The starting design is a 93-residue minibinder modelled against an archaeal PadR family transcriptional regulator. It rests on the target through its first two helices, its second strand and nearby loops.

Target sequence: MPIERLKKKTREELLWPYLLKLLLIEPAYAYELRKKVNENFGWKPPLTTSYTVLYRLERKEYITGTWEKEKGRPRKYYQITDKGEDLLKEGRSYFKDLQEKLFEDLDQLI

Starting binder sequence: NELKEEFEELAQILVDVAEELESGAKSFKVKSKSGIEYEFIAEDLNDLAKFLVYDAEDALSEEDYKDFMKDLEDLVAASDSPKLKKILKKIKQ

Modelled complex:
């Protein structure tokens, strides 16, 4: 079904805006982020996808990660950077333009 | 259970990456279930191993974590990667 493929393409295959948004709200430990995506957006990203997207975001400097002790155990702690904020703004502009061009006049035409 | 199975998948990826890098590869590409490729290099082994040991402890029940750690230790012991064996030993200290 085309709508189910759209959901896949805009959720797990487009995970980075969800993670940047959550980190813009507040810094977080890596292990919290899958739960936060589910709580805030209603879907649960796969573990492998979550860690690999976080790794890529860090490598491209959209986020910074440090190993911090929490309850006596090291945890990877992430913060968004100015570069990550700019990327999220670019994503917003792209989706706003796409929504306007594809859907804004839909009710007028059907 | 489902979350434990996801950690088991990530543990297999860790071993696969480590063995490919030992065979002389400069990097190893992993394709997610959604088809997106991610590239790992030798420096990434330590961070991924730390995620598996530390994040699994918080995420899994005590029983599931114990089982997972046994499986991880067995996978690493069976691997052809001296580097990965050393990394896991340091993390567990």
């Amino acid at each position: 079904m085309p709508i189910e493929r759209l959901k896949k393409k805009t959720r797990e295959e487009l995970l980075w805006p969800y993670l940047l948004k959550l980190l813009l709200i507040e810094p977080a430990y890596a292990y919290e982020l899958r739960k936060k995506v589910n709580e805030n957006f209603g879907w649960k990203p796969p573990l492998t996808t979550s860690y690999t997207v976080l790794y890529r975001l860090e490598r491209k400097e959209y986020i910074t990660g440090t190993w911090e002790k929490e309850k006596g155990r090291p945890r990877k702690y992430y913060q968004i950077t100015d570069k990550g904020e700019d990327l999220l703004k670019e994503g917003r502009s792209y989706f706003k333009d796409l929504q306007e061009k594809l859907f804004e006049d839909l009710d007028q035409l059907i | 259970n489902e979350l434990k199975e996801e950690f088991e998948e990530l543990a297999q990826i860790l071993v696969d990456v480590a063995e490919e890098l030992e065979s002389g590869a400069k990097s190893f590409k992993v394709k997610s279930k959604s088809g997106i490729e991610y590239e790992f290099i030798a420096e990434d082994l330590n961070d991924l191993a730390k995620f598996l040991v530390y994040d699994a402890e918080d995420a899994l029940s005590e029983e599931d974590y114990k089982d997972f750690m046994k499986d991880l230790e067995d996978l690493v012991a069976a691997s052809d990667s001296p580097k990965l064996k050393k990394i896991l030993k340091k993390i567990k200290q």

The binder's first helix covers target L47 and T48, its second strand lies against target T52, V53 and R56, and its second helix reaches target Y31, Y51, W67 and the basic stretch from R73 to K76. All structures and effects on binding described here come from computation, not experiment. Each variant is made from the working design, the best so far, and compared with it.

## Positions 6, 34 and 38

Q: What comes of changing E to A at position 6, S to N at 34 and Y to H at 38?

A: The ranking is about the same, so the changes are not kept. A6 still touches target L47 but loses the salt bridge to target R34. N34 leaves target E12 and E13, while H38 gains a hydrogen bond to target T52. Gains and losses may cancel.

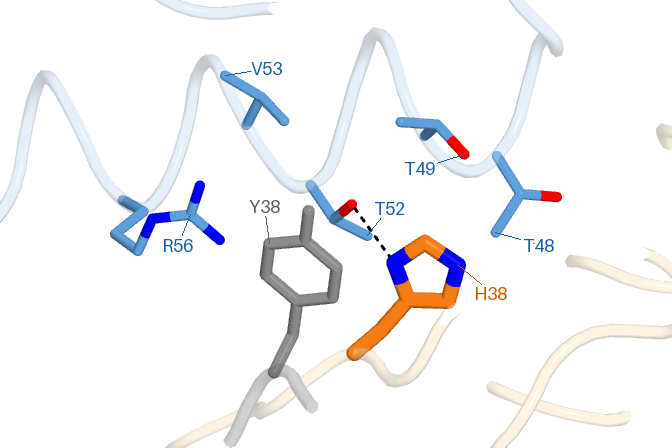
Y to H at position 38 near target T48, T49, T52 and R56, with the old side chain gray, the new one orange and target residues blue. Only one of the repeated predictions is pictured each time, with dashes for its possible hydrogen bonds; the text follows the consensus of the predictions, so the two can differ.

## Position 54

Q: How does Y to R at position 54 fare?

A: It ranks worse. The tyrosine, on the second helix, lies against target P74, and the variant has no reliable bound structure. A flat ring may suit proline better than arginine does.

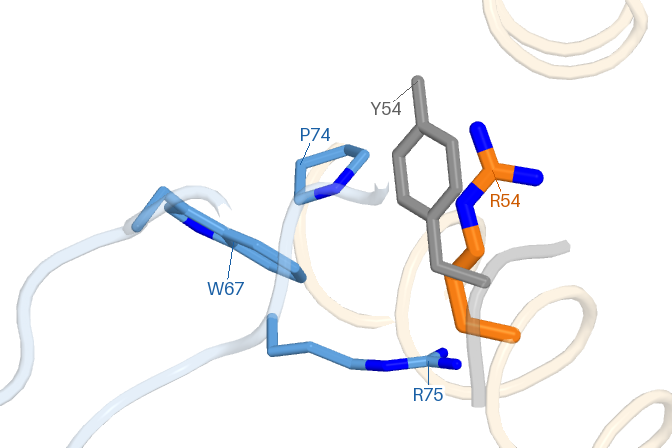
Y to R at position 54, with target W67, P74 and R75.

## Positions 40, 54 and 55

Q: What about F to Y at position 40, Y to W at 54 and D to E at 55?

A: Predicted binding is weaker. The original residues touch target T52, P74 and Y31, respectively. Although each change is conservative, the variant cannot be placed with confidence, and no single change can be blamed.

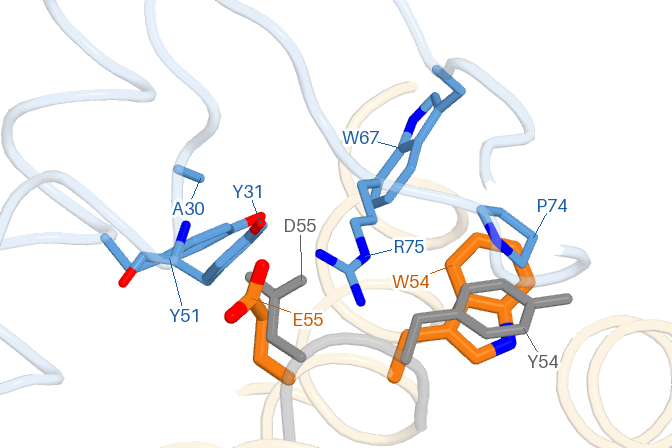
D to E at position 55 and Y to W at 54, with target Y31, Y51, P74 and R75.

## Position 55

Q: What does D to M at position 55 do?

A: Predicted affinity is lower, and the new contacts are uncertain. The aspartate sits against target Y31 with target R75 nearby, surroundings that may favor a short acidic side chain.

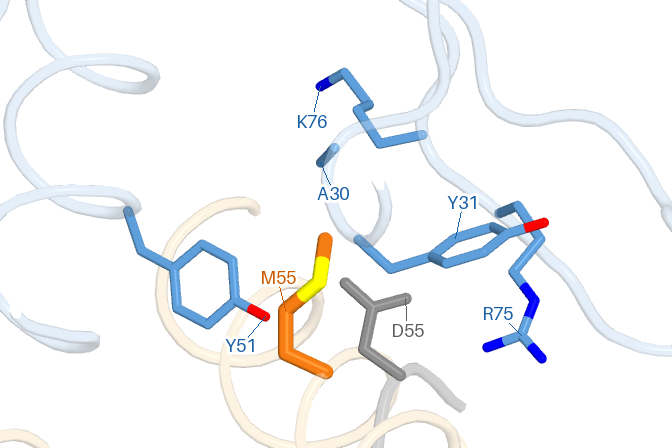
D to M at position 55, with target Y31, Y51 and R75.

## Positions 10, 51 and 58

Q: How do L to D at position 10, F to Y at 51 and D to M at 58 combine?

A: The variant ranks worse and yields no dependable complex. L10 originally nestles among target L47, T48 and Y51, F51 meets target A30 and Y51, and D58 pairs with target R75. Burying a charge at position 10 could be costly, but that change is not tested alone.

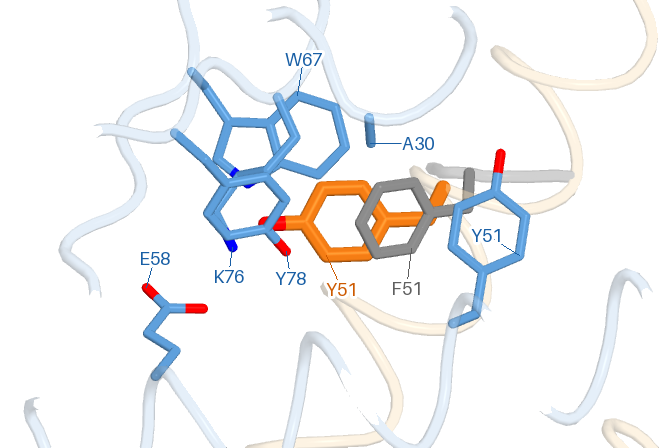
F to Y at position 51, laid onto the earlier pose, with target A30, Y51, W67 and Y78.

## Position 41

Q: Does I to V at position 41 matter?

A: Predicted binding is essentially unchanged, and isoleucine stays. This loop residue leans on target R59, whereas the shorter valine only grazes it, suggesting the contact contributes little.

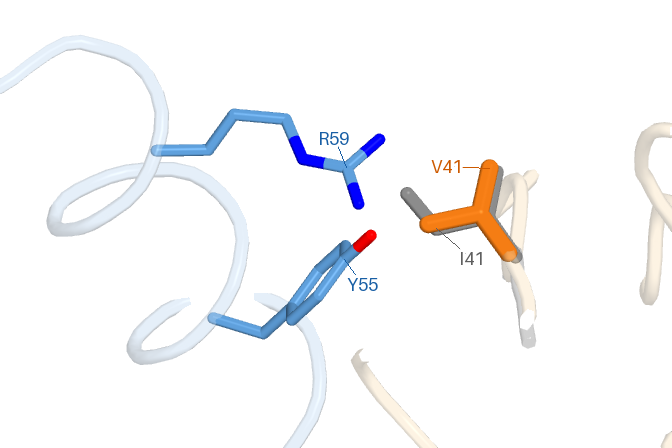
I to V at position 41, with target Y55 and R59.

## Positions 6, 10 and 57

Q: What follows from E to H at position 6, L to P at 10 and E to M at 57?

A: Predicted affinity is lower, with no trustworthy placement. The glutamates that pair with target R34 and R73 are gone, and proline may distort the first helix. Any of these could contribute.

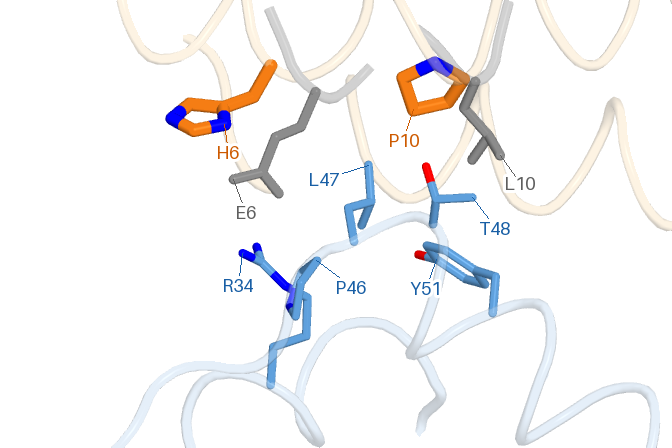
E to H at position 6 and L to P at 10, laid onto the earlier pose, with target R34, L47, T48 and Y51.

## Position 55 again

Q: And D to L at position 55?

A: It ranks worse, and its fit against target Y31 is unresolved. Together with the methionine result, this suggests hydrophobic bulk cannot replace the aspartate.

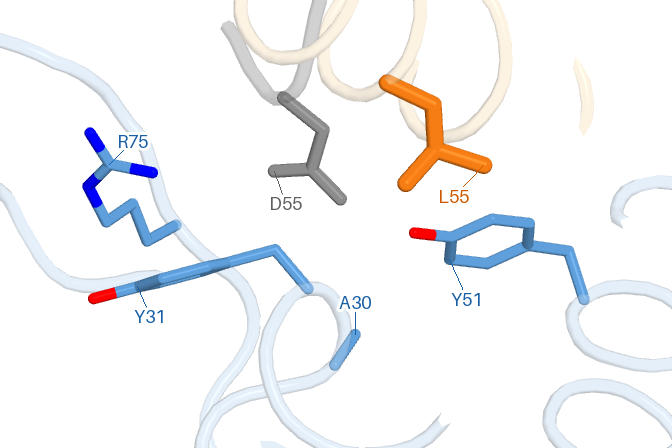
D to L at position 55, with target Y31, Y51 and R75.

## Position 34

Q: What is the effect of S to D at position 34?

A: Predicted affinity holds about level, and serine stays. The serine touches target E12 and E13, while aspartate only brushes target T49. Those loop contacts appear dispensable here.

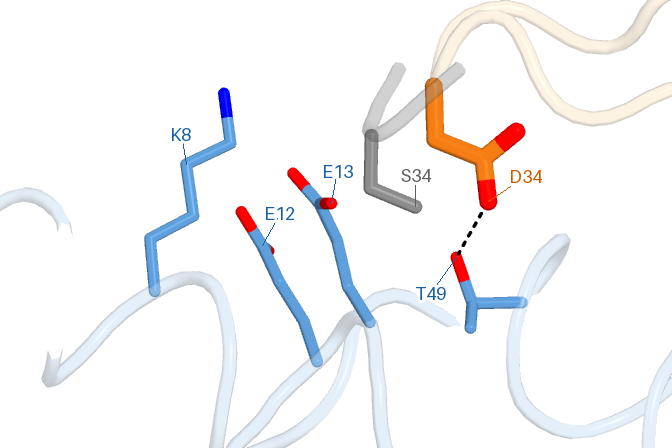
S to D at position 34, with target E12, E13 and T49.

## Position 6

Q: How does E to I at position 6 compare?

A: Predicted binding is weaker, and the bound arrangement is uncertain. Isoleucine cannot reproduce glutamate's salt bridge to target R34 or its hydrogen bond to the target L47 backbone. That loss may matter, though alanine is tolerated alongside two other, possibly compensating, changes.

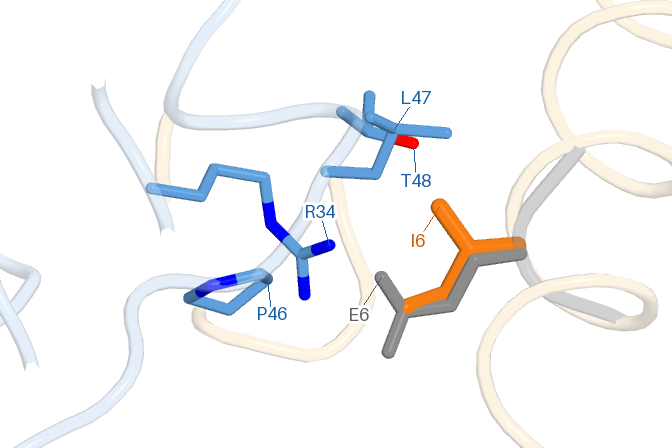
E to I at position 6, laid onto the earlier pose, with target R34 and L47.

## Positions 50, 52 and 82

Q: What comes of K to M at position 50, L to V at 52 and P to K at 82?

A: The variant ranks better and becomes the working design. M50 keeps lysine's contact with target W67 and adds target P74, while positions 52 and 82 make no lasting contact before or after. Binder S34 also gains a hydrogen bond to target T49. An uncharged chain at 50 may suit the two rings, but the changes are not separated.

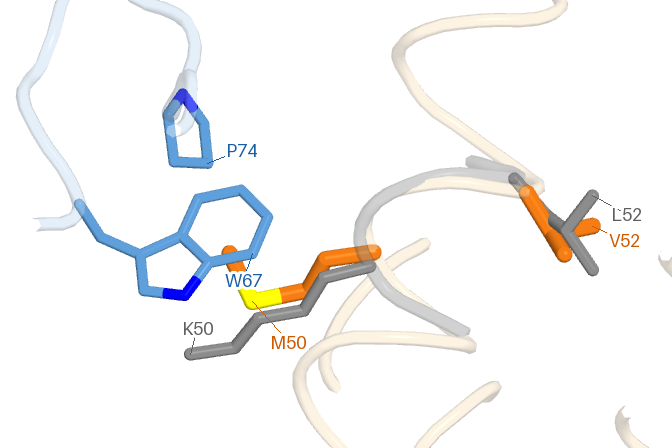
K to M at position 50 and L to V at 52, with target W67 and P74.

## Position 51

Q: What does F to N at position 51 do?

A: Predicted affinity is far higher, and the change is carried forward. In the working design, phenylalanine contacts target A30, Y51, Y55, W67 and K76. Asparagine keeps target Y51, W67 and K76 and adds a hydrogen bond to target Y78, while binder D47 gains one to target Y55. Despite its aromatic lining, this site seems to prefer a small polar partner.

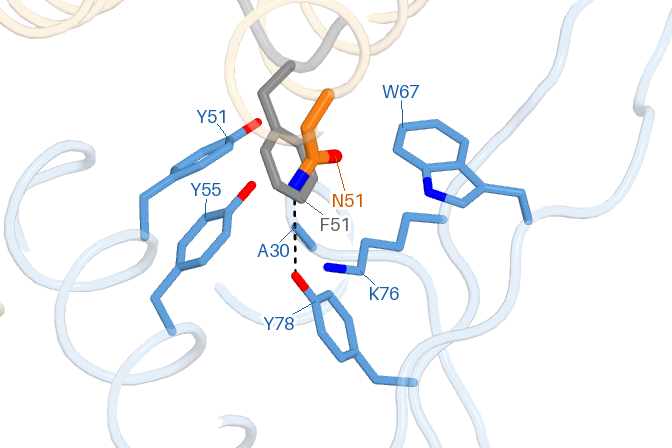
F to N at position 51, with target Y51, Y55, W67, K76 and Y78.

## Positions 34, 41 and 91

Q: How do S to Y at position 34, I to E at 41 and I to E at 91 fare?

A: Together they rank far worse. E41 and E91 form salt bridges with target R59 and R73, which the isoleucines touch and graze, respectively. Y34 spreads over target K8, E12, E13 and P46 but loses serine's hydrogen bond to target T49. The cause is unclear, but extra salt bridges do not guarantee a better prediction.

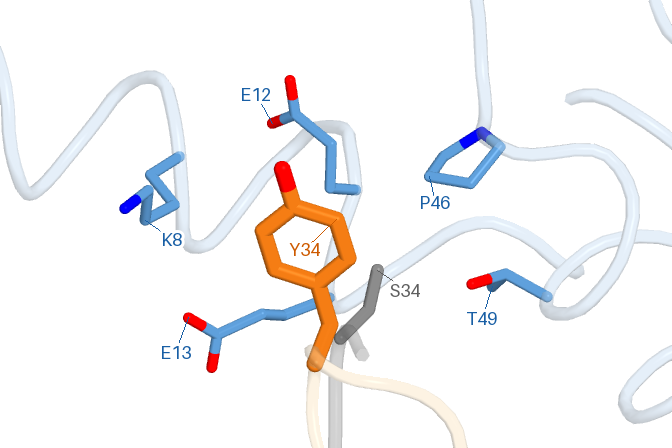
S to Y at position 34, with target K8, E12, E13, P46 and T49.

## Position 6 again

Q: What about E to N at position 6?

A: Predicted binding is far weaker. The shorter, neutral asparagine scarcely reaches target R34 and L47, losing the salt bridge and backbone hydrogen bond. Binder S32 and S34 also lose hydrogen bonds to target T49, so the cost may extend beyond position 6.

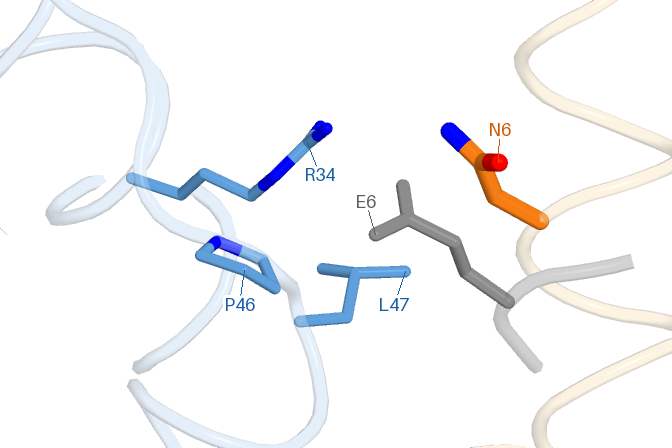
E to N at position 6, with target R34, P46 and L47.

## Position 51 again

Q: How does N to L at position 51 compare?

A: It ranks far worse. Leucine still meets target Y51 and W67 but loses target K76 and the hydrogen bond to target Y78, and binder D47 lets go of target Y55. Because leucine is close to asparagine in size, polarity probably matters here.

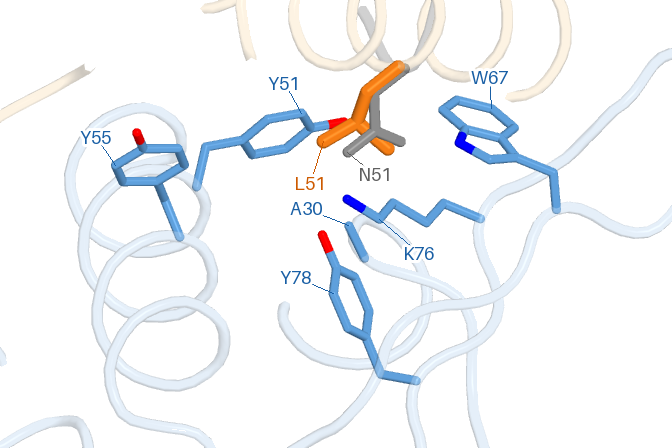
N to L at position 51, with target Y51, W67, K76 and Y78.

## Positions 34, 51 and 55

Q: What follows from S to E at position 34, N to R at 51 and D to S at 55?

A: Predicted affinity is far lower, and no convincing complex emerges. The replaced residues form hydrogen bonds to target T49, Y78 and Y51, respectively, and D55 by now pairs with target R75. Disturbing several polar contacts at once is a plausible cause.

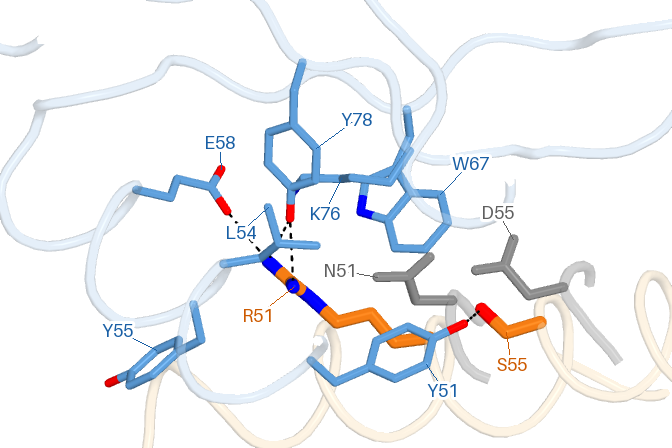
N to R at position 51 and D to S at 55, with target Y51, Y55, W67 and Y78.

## Position 28

Q: What is the effect of F to K at position 28?

A: Predicted binding is stronger, and the change is kept. Neither side chain, on the first strand, steadily touches the target. Elsewhere, the backbones of binder K33 and Y54 gain hydrogen bonds to target T48 and R75, while binder D58 loses its salt bridge to target R75. The effect may be indirect, as the contacts offer no clear explanation.

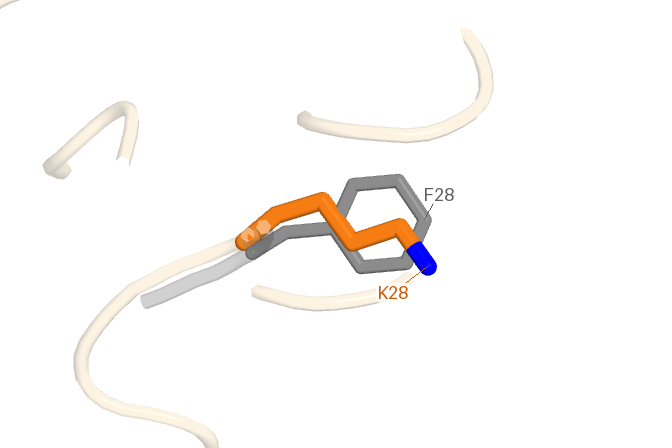
F to K at position 28, with no target residue close enough to be drawn.

## What the target wants

The best design ranks far better than the start. It carries F to K at position 28, K to M at 50, F to N at 51, L to V at 52 and P to K at 82.

Final binder sequence: NELKEEFEELAQILVDVAEELESGAKSKKVKSKSGIEYEFIAEDLNDLAMNVVYDAEDALSEEDYKDFMKDLEDLVAASDSKKLKKILKKIKQ

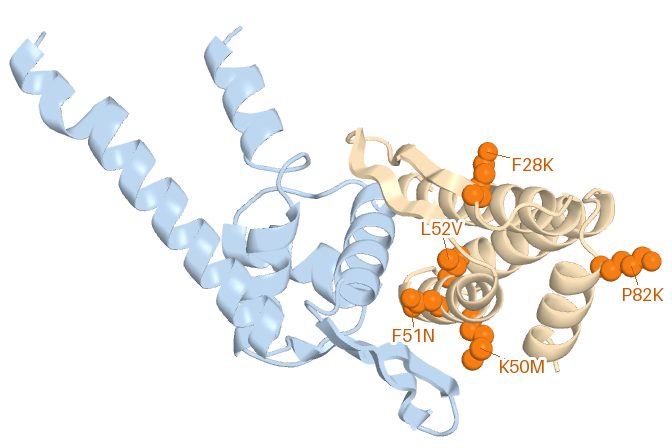
The final complex, with the target pale blue, the binder pale orange and side chains that differ from the start as orange spheres.

The predictions favor short polar side chains on the second helix: N51 hydrogen bonding to target Y55 and Y78, and D55 engaging target Y31, Y51 and R75. Around them, M50 and aromatic Y54 cover target W67 and P74, while acidic D47 and E57 pair with target K76 and R73. On the first helix, the favored design has E6 reaching target R34, with hydrophobic F7 and L10 against target L47. Small polar S32 and S34 hold target T49.

The predictions argue against hydrophobic residues at binder positions 51 and 55, arginine at 54, and isoleucine or asparagine at 6.